# Mutating an antibody Fv against an ASH domain protein

The target is abnormal spindle-like microcephaly-associated protein ASH domain-containing protein.

Target sequence: MKIFKDPDLKEEIKAINFGKVKVGQSKEVTVWLLNDSKGILTNLAFEFSSPLPPSEKIEVVKAPVTIQPGKAEPLTLRWRPSAKFEQALEIGIRVTGEIVYVAKRKIEVEEEVKK

Starting Fv, with heavy (H:) and light (L:) chains each numbered sequentially: VH: QVQLVQSGAEVKKPGSSVKVSCKASGYTYTNYRFHWVRQAPGQGLEWIGYIFPKLGLAEYNQKFKDKATITADESTNTAYMELSSLRSEDTAVYYCARGYNRLDYWGQGTLVTVSS VL: DIQMTQSPSTLSASVGDRVTITCSASSSRGFRHWYQQKPGKAPKLLIYTVSKLASGVPARFSGSGSGTEFTLTISSLQPDDFATYYCHQFSANLQTFGQGTKVEVK

Here is the predicted structure of the unmutated complex.
């Protein structure tokens, strides 16, 4: 799994930048999750490393359910501060999930044997 | 920085096949796709298909699925496109390009001429 | 079956003119780009994601659009801008170019 700032997969990132956001306002940030494995990525979970207190949570606004091999899907996060935070917010992200391999079914046409 | 260098021009007879190469340099390629785009003389651009080299995963424009076969060699950072059962209508410049949703980098093009 | 229609197909203009090229897509979903191509050369990315300028593209180029229509505008045409322009749409299933617009000297 690789995470990109942009939909063209030009800038790989390990951290997500929200900048400065005033109390009473919100900021949405979208990143792109690339499944660079041969299996279907499913059961996604997101963990954030944040300087915010535990009462201040990063909201997952939209997330992919699955990501097909070789495809990138958007993840949209929102920060809505309830207390003043003087610095620009930057968070770390860890994405975990399961890789499911779909076996190719080879369908062979059997020769008809009439009895 | 990023360069795509294609194989040289080809002159082919109807019914034969041709294989065009595209070698990329100057970047990490595992996150990008090789695309093939053709341009017949005096005509516009037509997308043929792409390959994701890390996975060997190719997808095609339906128009070209029985005409083109796209492969890649990740170790040499090179993509290939083979065109089969050539006809005069297949005379065109064939470009390779790199990108995911946009085509940032283009090769110089390979002219394939099909004539009897 | 996604269709991309550019207008006009050919445009005659003079240096200094404001030039506008329109692209209509059969679907409003996807990423939309513009390419410039000069004779004997490969296409070059000009504008990406409707309105963002590619690296090294002069500020006289701009893009806009919403829904199924998007436009390329050259605010003051320069000699280097006589070329063919292609719109492009990328979606998860299909990648389609418009038929092209040739901008010629008047």
């Amino acid at each position: 799994m690789k995470i990109f700032k942009d939909p063209d997969l030009k800038e790989e990132i390990k951290a997500i930048n929200f900048g400065k956001v005033k109390v009473g306002q919100s900021k949405e940030v979208t990143v792109w999750l690339l499944n660079d494995s041969k299996g279907i990525l499913t059961n996604l979970a997101f963990e954030f490393s944040s300087p915010l207190p535990p009462s201040e949570k990063i909201e997952v606004v939209k997330a992919p359910v699955t990501i097909q091999p070789g495809k990138a899907e958007p993840l949209t996060l929102r920060w809505r501060p309830s207390a003043k935070f003087e610095q620009a917010l930057e968070i770390g992200i860890r994405v975990t999930g399961e890789i499911v391999y779909v076996a190719k079914r080879k369908i062979e046409v059997e020769e008809e044997v009439k009895k | 920085q990023v360069q795509l260098v294609q194989s040289g021009a080809e002159v082919k007879k109807p019914g034969s096949s041709v294989k065009v190469s595209c070698k990329a340099s100057g970047y990490t390629y595992t996150n990008y796709r090789f695309h093939w785009v053709r341009q017949a003389p005096g005509q516009g651009l037509e997308w043929i298909g792409y390959i994701f080299p890390k996975l060997g995963l190719a997808e095609y424009n339906q128009k070209f699925k029985d005409k083109a076969t796209i492969t890649a060699d990740e170790s040499t950072n090179t993509a290939y496109m083979e065109l089969s059962s050539l006809r005069s209508e297949d005379t065109a410049v064939y470009y390779c390009a790199r990108g995911y949703n946009r085509l940032d980098y283009w090769g110089q093009g390979t002219l394939v001429t099909v004539s009897s | 079956d996604i269709q991309m229609t550019q207008s006009p197909s050919t445009l005659s203009a003079s240096v200094g003119d404001r030039v506008t090229i329109t692209c209509s897509a059969s679907s409003s979903r996807g990423f939309r780009h513009w390419y410039q191509q000069k004779p004997g050369k490969a296409p070059k990315l000009l504008i990406y994601t409707v309105s963002k300028l590619a690296s090294g593209v002069p500020a006289r180029f701009s893009g806009s659009g919403s829904g199924t229509e998007f436009t390329l505008t050259i605010s003051s045409l320069q000699p280097d801008d006589f070329a063919t322009y292609y719109c492009h749409q990328f979606s998860a299933n299909l990648q389609t170019f418009g038929q092209g617009t040739k901008v010629e000297v008047k």

The structures and binding effects described here may be plausible, but all are computed rather than measured.

## 1. What do H:Leu55Gln and H:Asn101Asp do?

They are predicted to diminish binding sharply. In the starting design, H:Leu55 in CDR-H2 rests against target Asp36, Ser37 and Lys38, while H:Asn101 in CDR-H3 hydrogen-bonds to target Asp8 and the Pro7 backbone. The mutant cannot be placed reliably. Repulsion from target Asp8 and poorer hydrophobic packing are both possible causes.

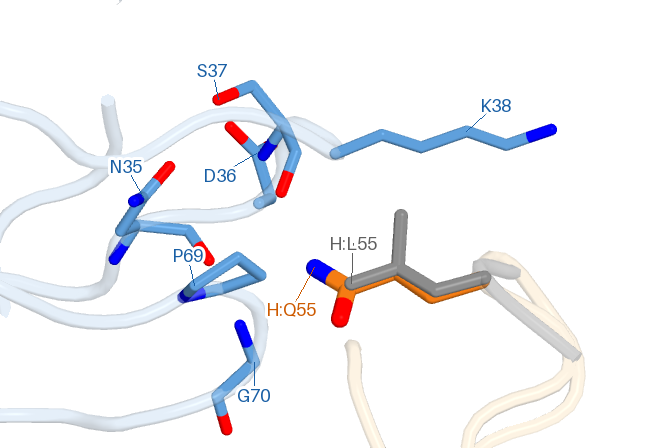
H:Leu55Gln is overlaid on the earlier pose near target Asp36, Ser37 and Lys38, with the old side chain gray, the new orange and the target blue. Throughout, dashed lines are the polar contacts of just the one model drawn; the discussion ignores those that don't recur across predictions.

## 2. How do H:Glu59Asn and L:Phe31Arg fare?

The calculation strongly disfavors them and finds no dependable pose. Originally, H:Glu59 forms a salt bridge with target Lys71, and L:Phe31 in CDR-L1 lies against target Pro7. Losing either the charge or the ring could be responsible.

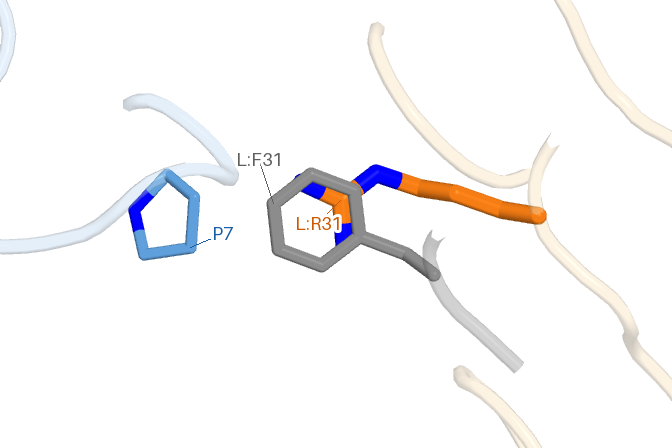
L:Phe31Arg is shown beside target Pro7.

## 3. What comes of H:Asn31Asp, H:Phe52Tyr and H:Leu55Ile?

This mutant is predicted to boost binding and becomes the running best. In CDR-H1, H:Asp31 keeps the contact with target Phe4, reaches Leu34 and forms a salt bridge with Lys2, despite the nearby negative Asp36. H:Tyr52 extends its packing from target Gly70 to Asp36, which H:Ile55 releases while retaining Ser37 and Lys38. The new charge pair and broader packing plausibly help, though no mutation is isolated.

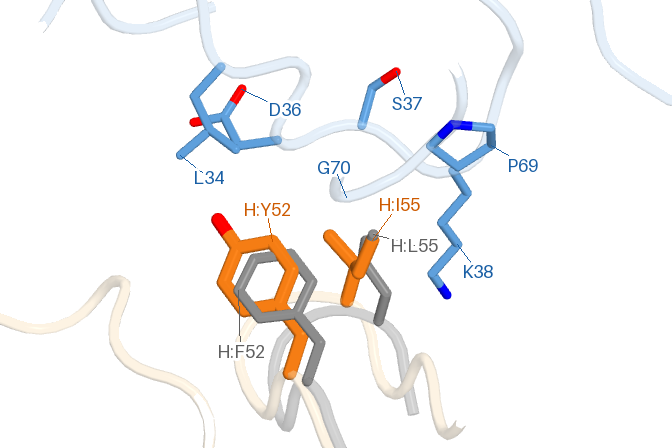
H:Leu55Ile and H:Phe52Tyr appear with target Asp36, Ser37, Lys38 and Gly70.

## 4. What happens with H:Tyr50Asp and H:Lys54Arg?

The pair is computed to be unfavorable against the running best. H:Tyr50 grazes target Lys71, whereas aspartate makes no lasting contact. H:Arg54 reproduces the lysine's salt bridge to target Asp36. Such small contact changes leave the result largely unexplained.

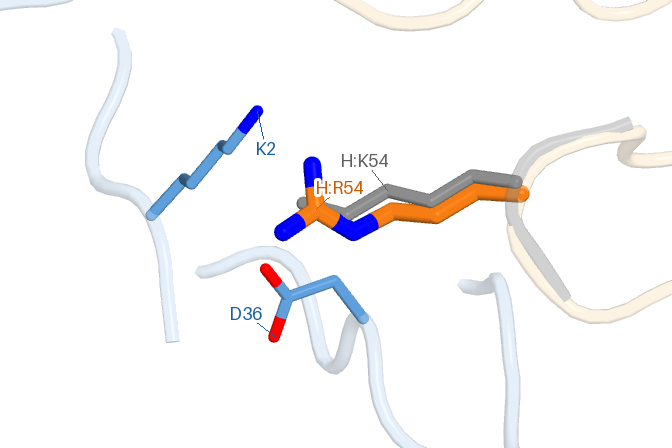
H:Lys54Arg is drawn with target Lys2 and Asp36.

## 5. What is the effect of H:Tyr32Phe and H:Ile55Pro?

They are heavily disfavored by the calculation, with no trustworthy pose. Beforehand, H:Tyr32 only brushes target Lys10, while H:Ile55 sits against target Ser37 and Lys38. Proline is the likelier culprit, since it restricts the backbone and could reshape CDR-H2.

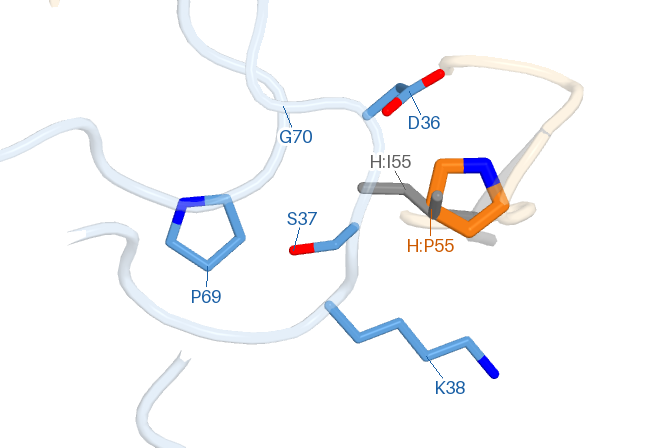
H:Ile55Pro is overlaid on the earlier pose near target Ser37 and Lys38.

## 6. How do H:Tyr50Ser and H:Arg102His compare?

They are computed to be very unfavorable, and the mutant's placement is uncertain. In the running best, H:Tyr50 scarcely reaches target Lys71, and H:Arg102 forms a salt bridge with target Asp8. Histidine, mostly uncharged, would probably forfeit that pairing, though removing the tyrosine ring may also matter.

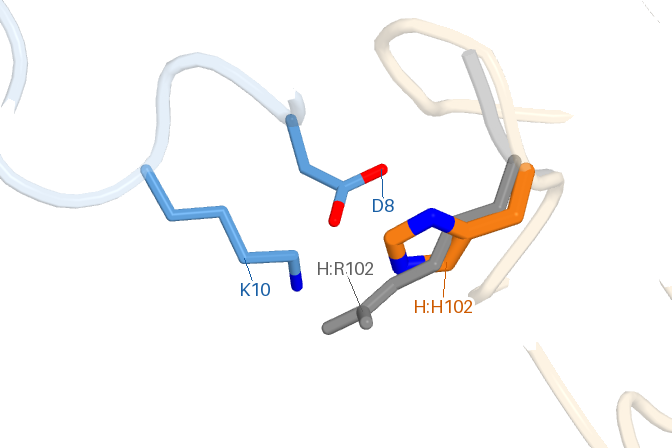
H:Arg102His is superimposed on the earlier pose beside target Asp8 and Lys10.

## 7. What about H:Arg33Leu and H:Asp104Ile?

Together they are predicted to diminish binding greatly, and no convincing complex emerges. H:Arg33 normally hydrogen-bonds to the backbone of target Gly70, while H:Asp104 forms a salt bridge with target Lys10. Hydrocarbon side chains can supply neither interaction.

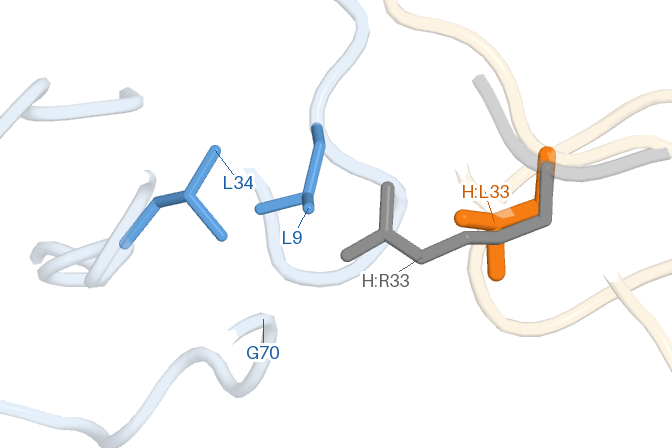
H:Arg33Leu is laid over the earlier pose with target Leu9, Leu34 and Gly70.

## 8. What follows from H:Arg102Ser and L:Gln95Ser?

The calculation favors this mutant, making it the running best. H:Arg102 pairs with target Asp8 but brings positive charge close to Lys10. Serine hydrogen-bonds to both, probably relieving that repulsion. Nearby, H:Asn101 trades its bond to target Pro7 for a backbone bond to Asp8, H:Tyr100 gains packing against target Lys71, and L:Tyr48 meets target Lys10. Neither L:Gln95 nor its replacement makes a persistent contact, although an indirect contribution is possible.

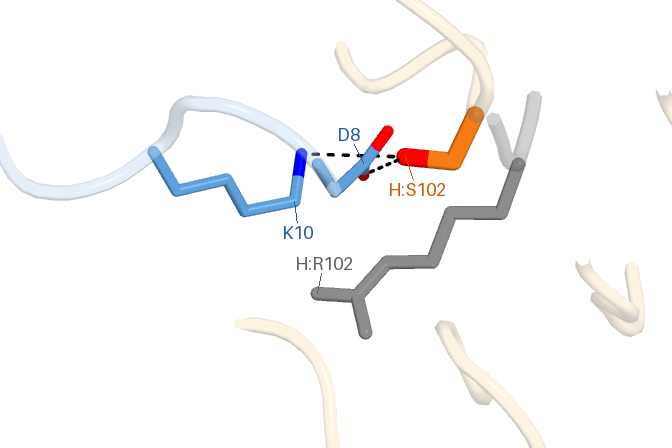
H:Arg102Ser appears with target Asp8 and Lys10.

## 9. What do H:Ile55Leu and L:Tyr48Arg change?

They are predicted to diminish binding. H:Leu55 regains target Asp36, and the framework residue L:Arg48 adds a salt bridge to target Asp6 while still touching Lys10. However, H:Tyr52 loses its packing against target Asp36, as does H:Tyr100 against target Lys71. These aromatic contacts may be worth more than the additions.

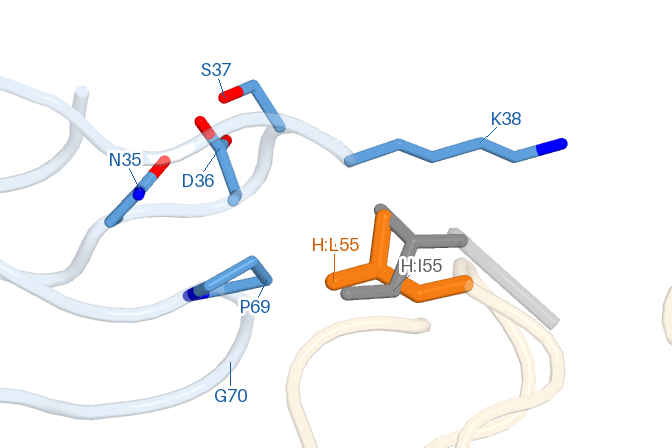
H:Ile55Leu is shown with target Asp36, Ser37, Lys38 and Pro69.

## 10. How does the design respond to H:Tyr52Ala and H:Tyr100Lys?

The mutant is strongly disfavored by the calculation and has no reliable pose. In the running best, H:Tyr52 covers target Asp36 and Gly70. H:Tyr100 touches target Asp8, Leu9, Lys71 and Ala72, and hydrogen-bonds to the Ala72 backbone. Removing both rings likely strips away central packing, and the new lysine may repel target Lys71.

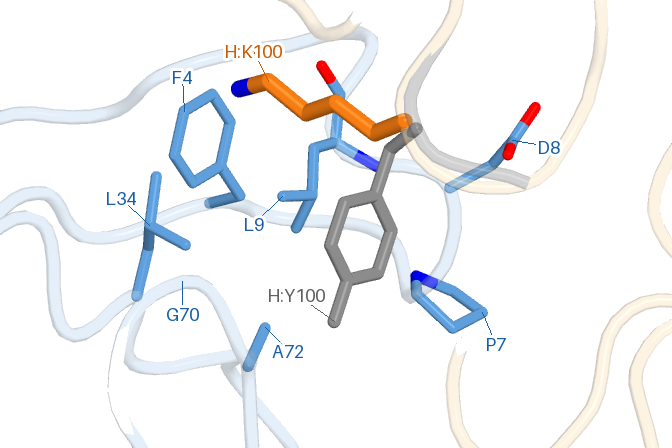
H:Tyr100Lys is overlaid on the earlier pose near target Asp8, Leu9 and Ala72.

## 11. Where do H:Gly56Asp and L:Phe31Tyr lead?

They are computed to be favorable and join the running best. L:Tyr31 keeps a ring against target Pro7, which L:Thr49 now touches too. Neither H:Gly56 nor the aspartate steadily engages the target. Fuller enclosure of the proline may help, but the two mutations' effects cannot be separated.

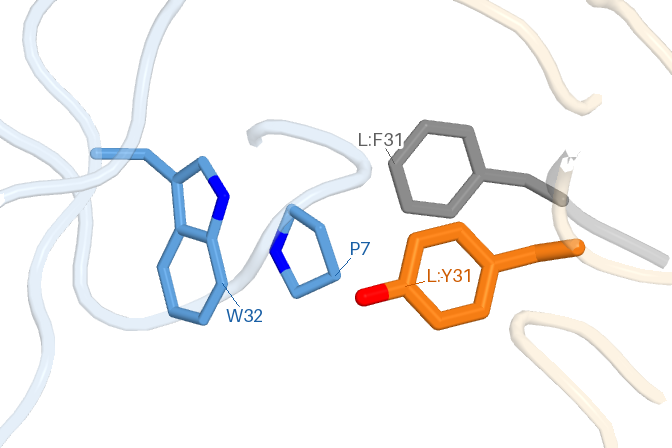
L:Phe31Tyr is drawn beside target Pro7 and Trp32.

## 12. What results from H:Tyr52His and H:Tyr100Phe?

These mutations are predicted to diminish binding severely. H:His52 loses target Asp36 and only skims Gly70. H:Phe100 keeps target Leu9 and reaches Leu34, but gives up Asp8, Lys71 and Ala72, including the backbone hydrogen bond. Aromatic character alone seems insufficient, and the H:Tyr100 hydroxyl may hold its ring in place.

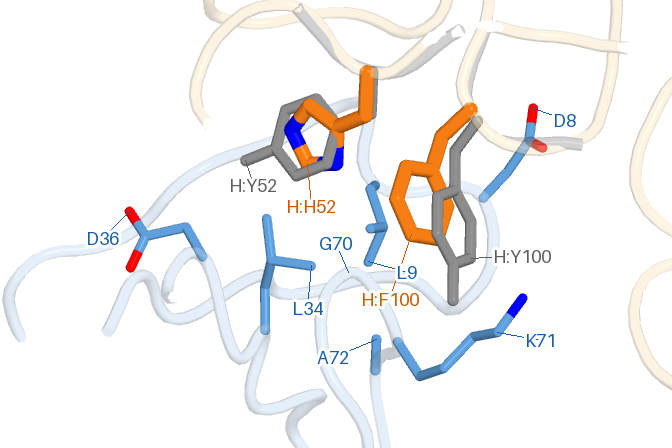
H:Tyr100Phe and H:Tyr52His appear with target Leu9, Leu34, Asp36, Gly70 and Ala72.

## 13. How do H:Leu103Phe and L:Arg29Val fare?

Predicted binding is essentially unchanged, so the running best stands. These positions lie in CDR-H3 and CDR-L1, yet neither holds a target contact before or after mutation, which probably explains the tolerance.

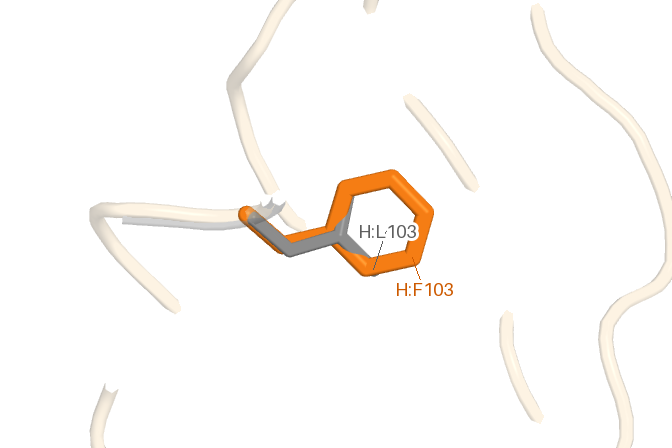
H:Leu103Phe is shown with no target residue near enough to draw.

## 14. What happens with H:Ser102Phe and L:Asn93Ser?

The combination is computed to be highly unfavorable. H:Phe102 lies against target Asp8 and Lys10 without serine's hydrogen bonds, while L:Ser93 preserves asparagine's bond to target Lys71. H:Asn101 rearranges its bonding, and L:Tyr48 and L:Thr49 lose target Lys10 and Pro7, respectively. A bulky nonpolar ring probably suits this charged loop poorly.

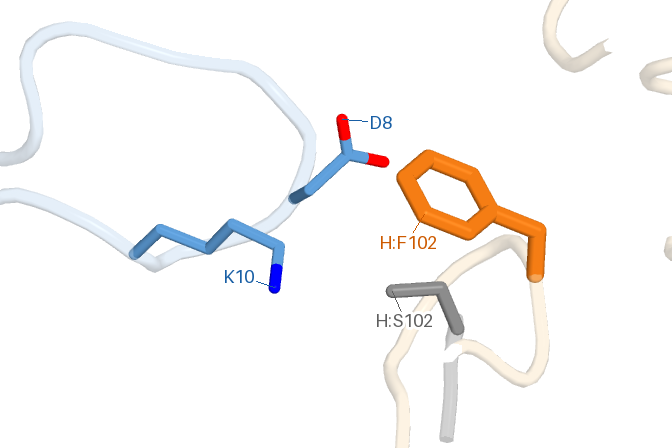
H:Ser102Phe is pictured with target Asp8 and Lys10.

## 15. What do H:Tyr50Trp and L:Tyr31Arg do?

They are disfavored by the calculation. In the running best, H:Tyr50 now hydrogen-bonds to target Lys71, which tryptophan hardly touches. L:Arg31 still meets target Pro7, but may cover it less well than a flat ring. Either change could outweigh the new contact between H:Leu57 and target Pro69.

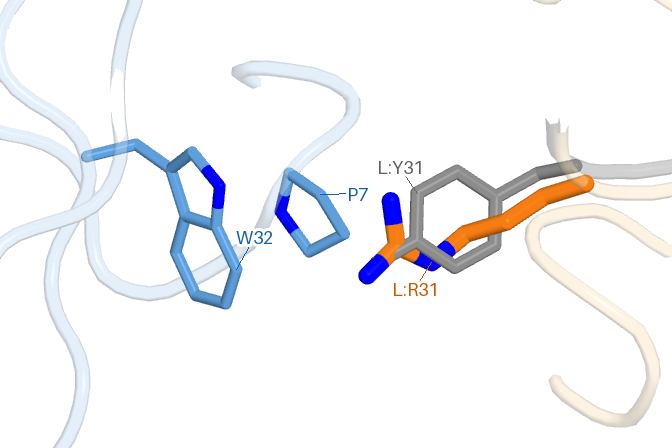
L:Tyr31Arg appears beside target Pro7 and Trp32.

## 16. What comes of H:Tyr29Phe, H:Tyr32Gln and H:Arg33Phe?

These CDR-H1 mutations are computed to be roughly neutral and are not kept. The first two positions have no stable target contact in either design. H:Phe33 replaces arginine's hydrogen bond to target Gly70 with packing and removes a positive charge near Lys71. That relief may offset losses elsewhere, including the bond from H:Ser102 to target Lys10.

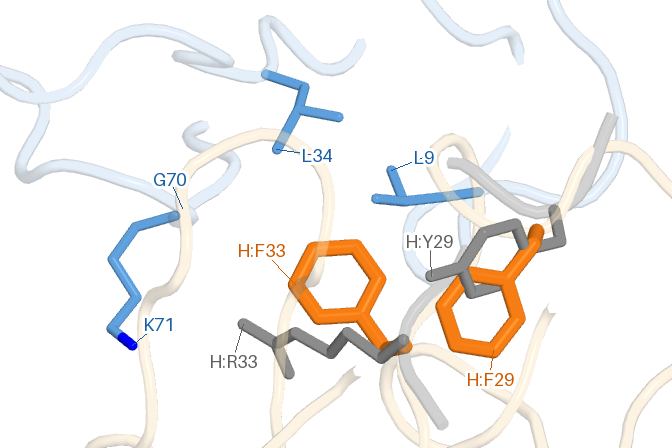
H:Arg33Phe and H:Tyr29Phe are shown with target Leu9, Leu34, Gly70 and Lys71.

## Which design is best overall?

Mutant 11 is, with predicted binding far better than the starting design's. It carries H:Asn31Asp, H:Phe52Tyr, H:Leu55Ile, H:Gly56Asp, H:Arg102Ser, L:Phe31Tyr and L:Gln95Ser.

Final sequence: VH: QVQLVQSGAEVKKPGSSVKVSCKASGYTYTDYRFHWVRQAPGQGLEWIGYIYPKIDLAEYNQKFKDKATITADESTNTAYMELSSLRSEDTAVYYCARGYNSLDYWGQGTLVTVSS VL: DIQMTQSPSTLSASVGDRVTITCSASSSRGYRHWYQQKPGKAPKLLIYTVSKLASGVPARFSGSGSGTEFTLTISSLQPDDFATYYCHQFSANLSTFGQGTKVEVK

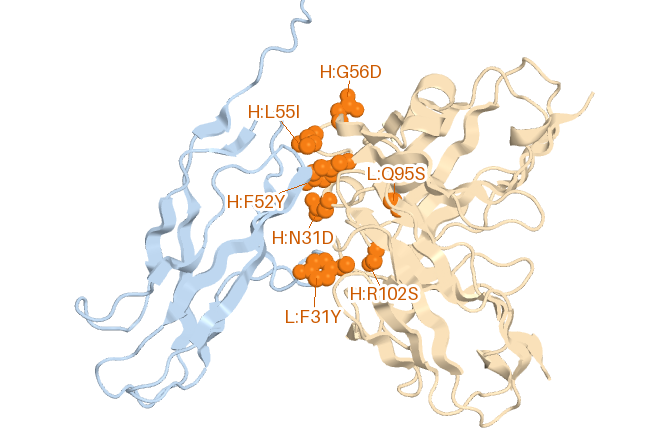
The whole final complex shows the target in pale blue and the binder in pale orange, with mutated side chains as orange spheres.

## What does this target want from a binder?

Because mutations come in groups, each position's preference is an inference. Around the target's Pro7–Lys10 loop, the predictions favor H:Tyr100 for packing and hydrogen bonding, neutral H:Asn101 beside target Asp8, and small, polar H:Ser102 linking target Asp8 and Lys10. An aromatic ring, as in L:Tyr31, suits target Pro7.

Across target Asp36–Lys38 and Pro69–Lys71, they favor packing by H:Tyr52 and hydrophobic H:Ile55, with H:Tyr50 and L:Asn93 as hydrogen-bonding partners for target Lys71. The favored design also matches charges: H:Asp31, H:Glu59 and H:Asp104 meet target Lys2, Lys71 and Lys10, respectively, and H:Lys54 meets target Asp36.

The predictions argue against replacing H:Tyr50, H:Tyr52 or H:Tyr100, even with other aromatics, and against removing the acids that face target lysines. They also disfavor mutants with proline or glutamine at H:55, aspartate at H:101, a ring at H:102, or arginine at L:31 or L:48.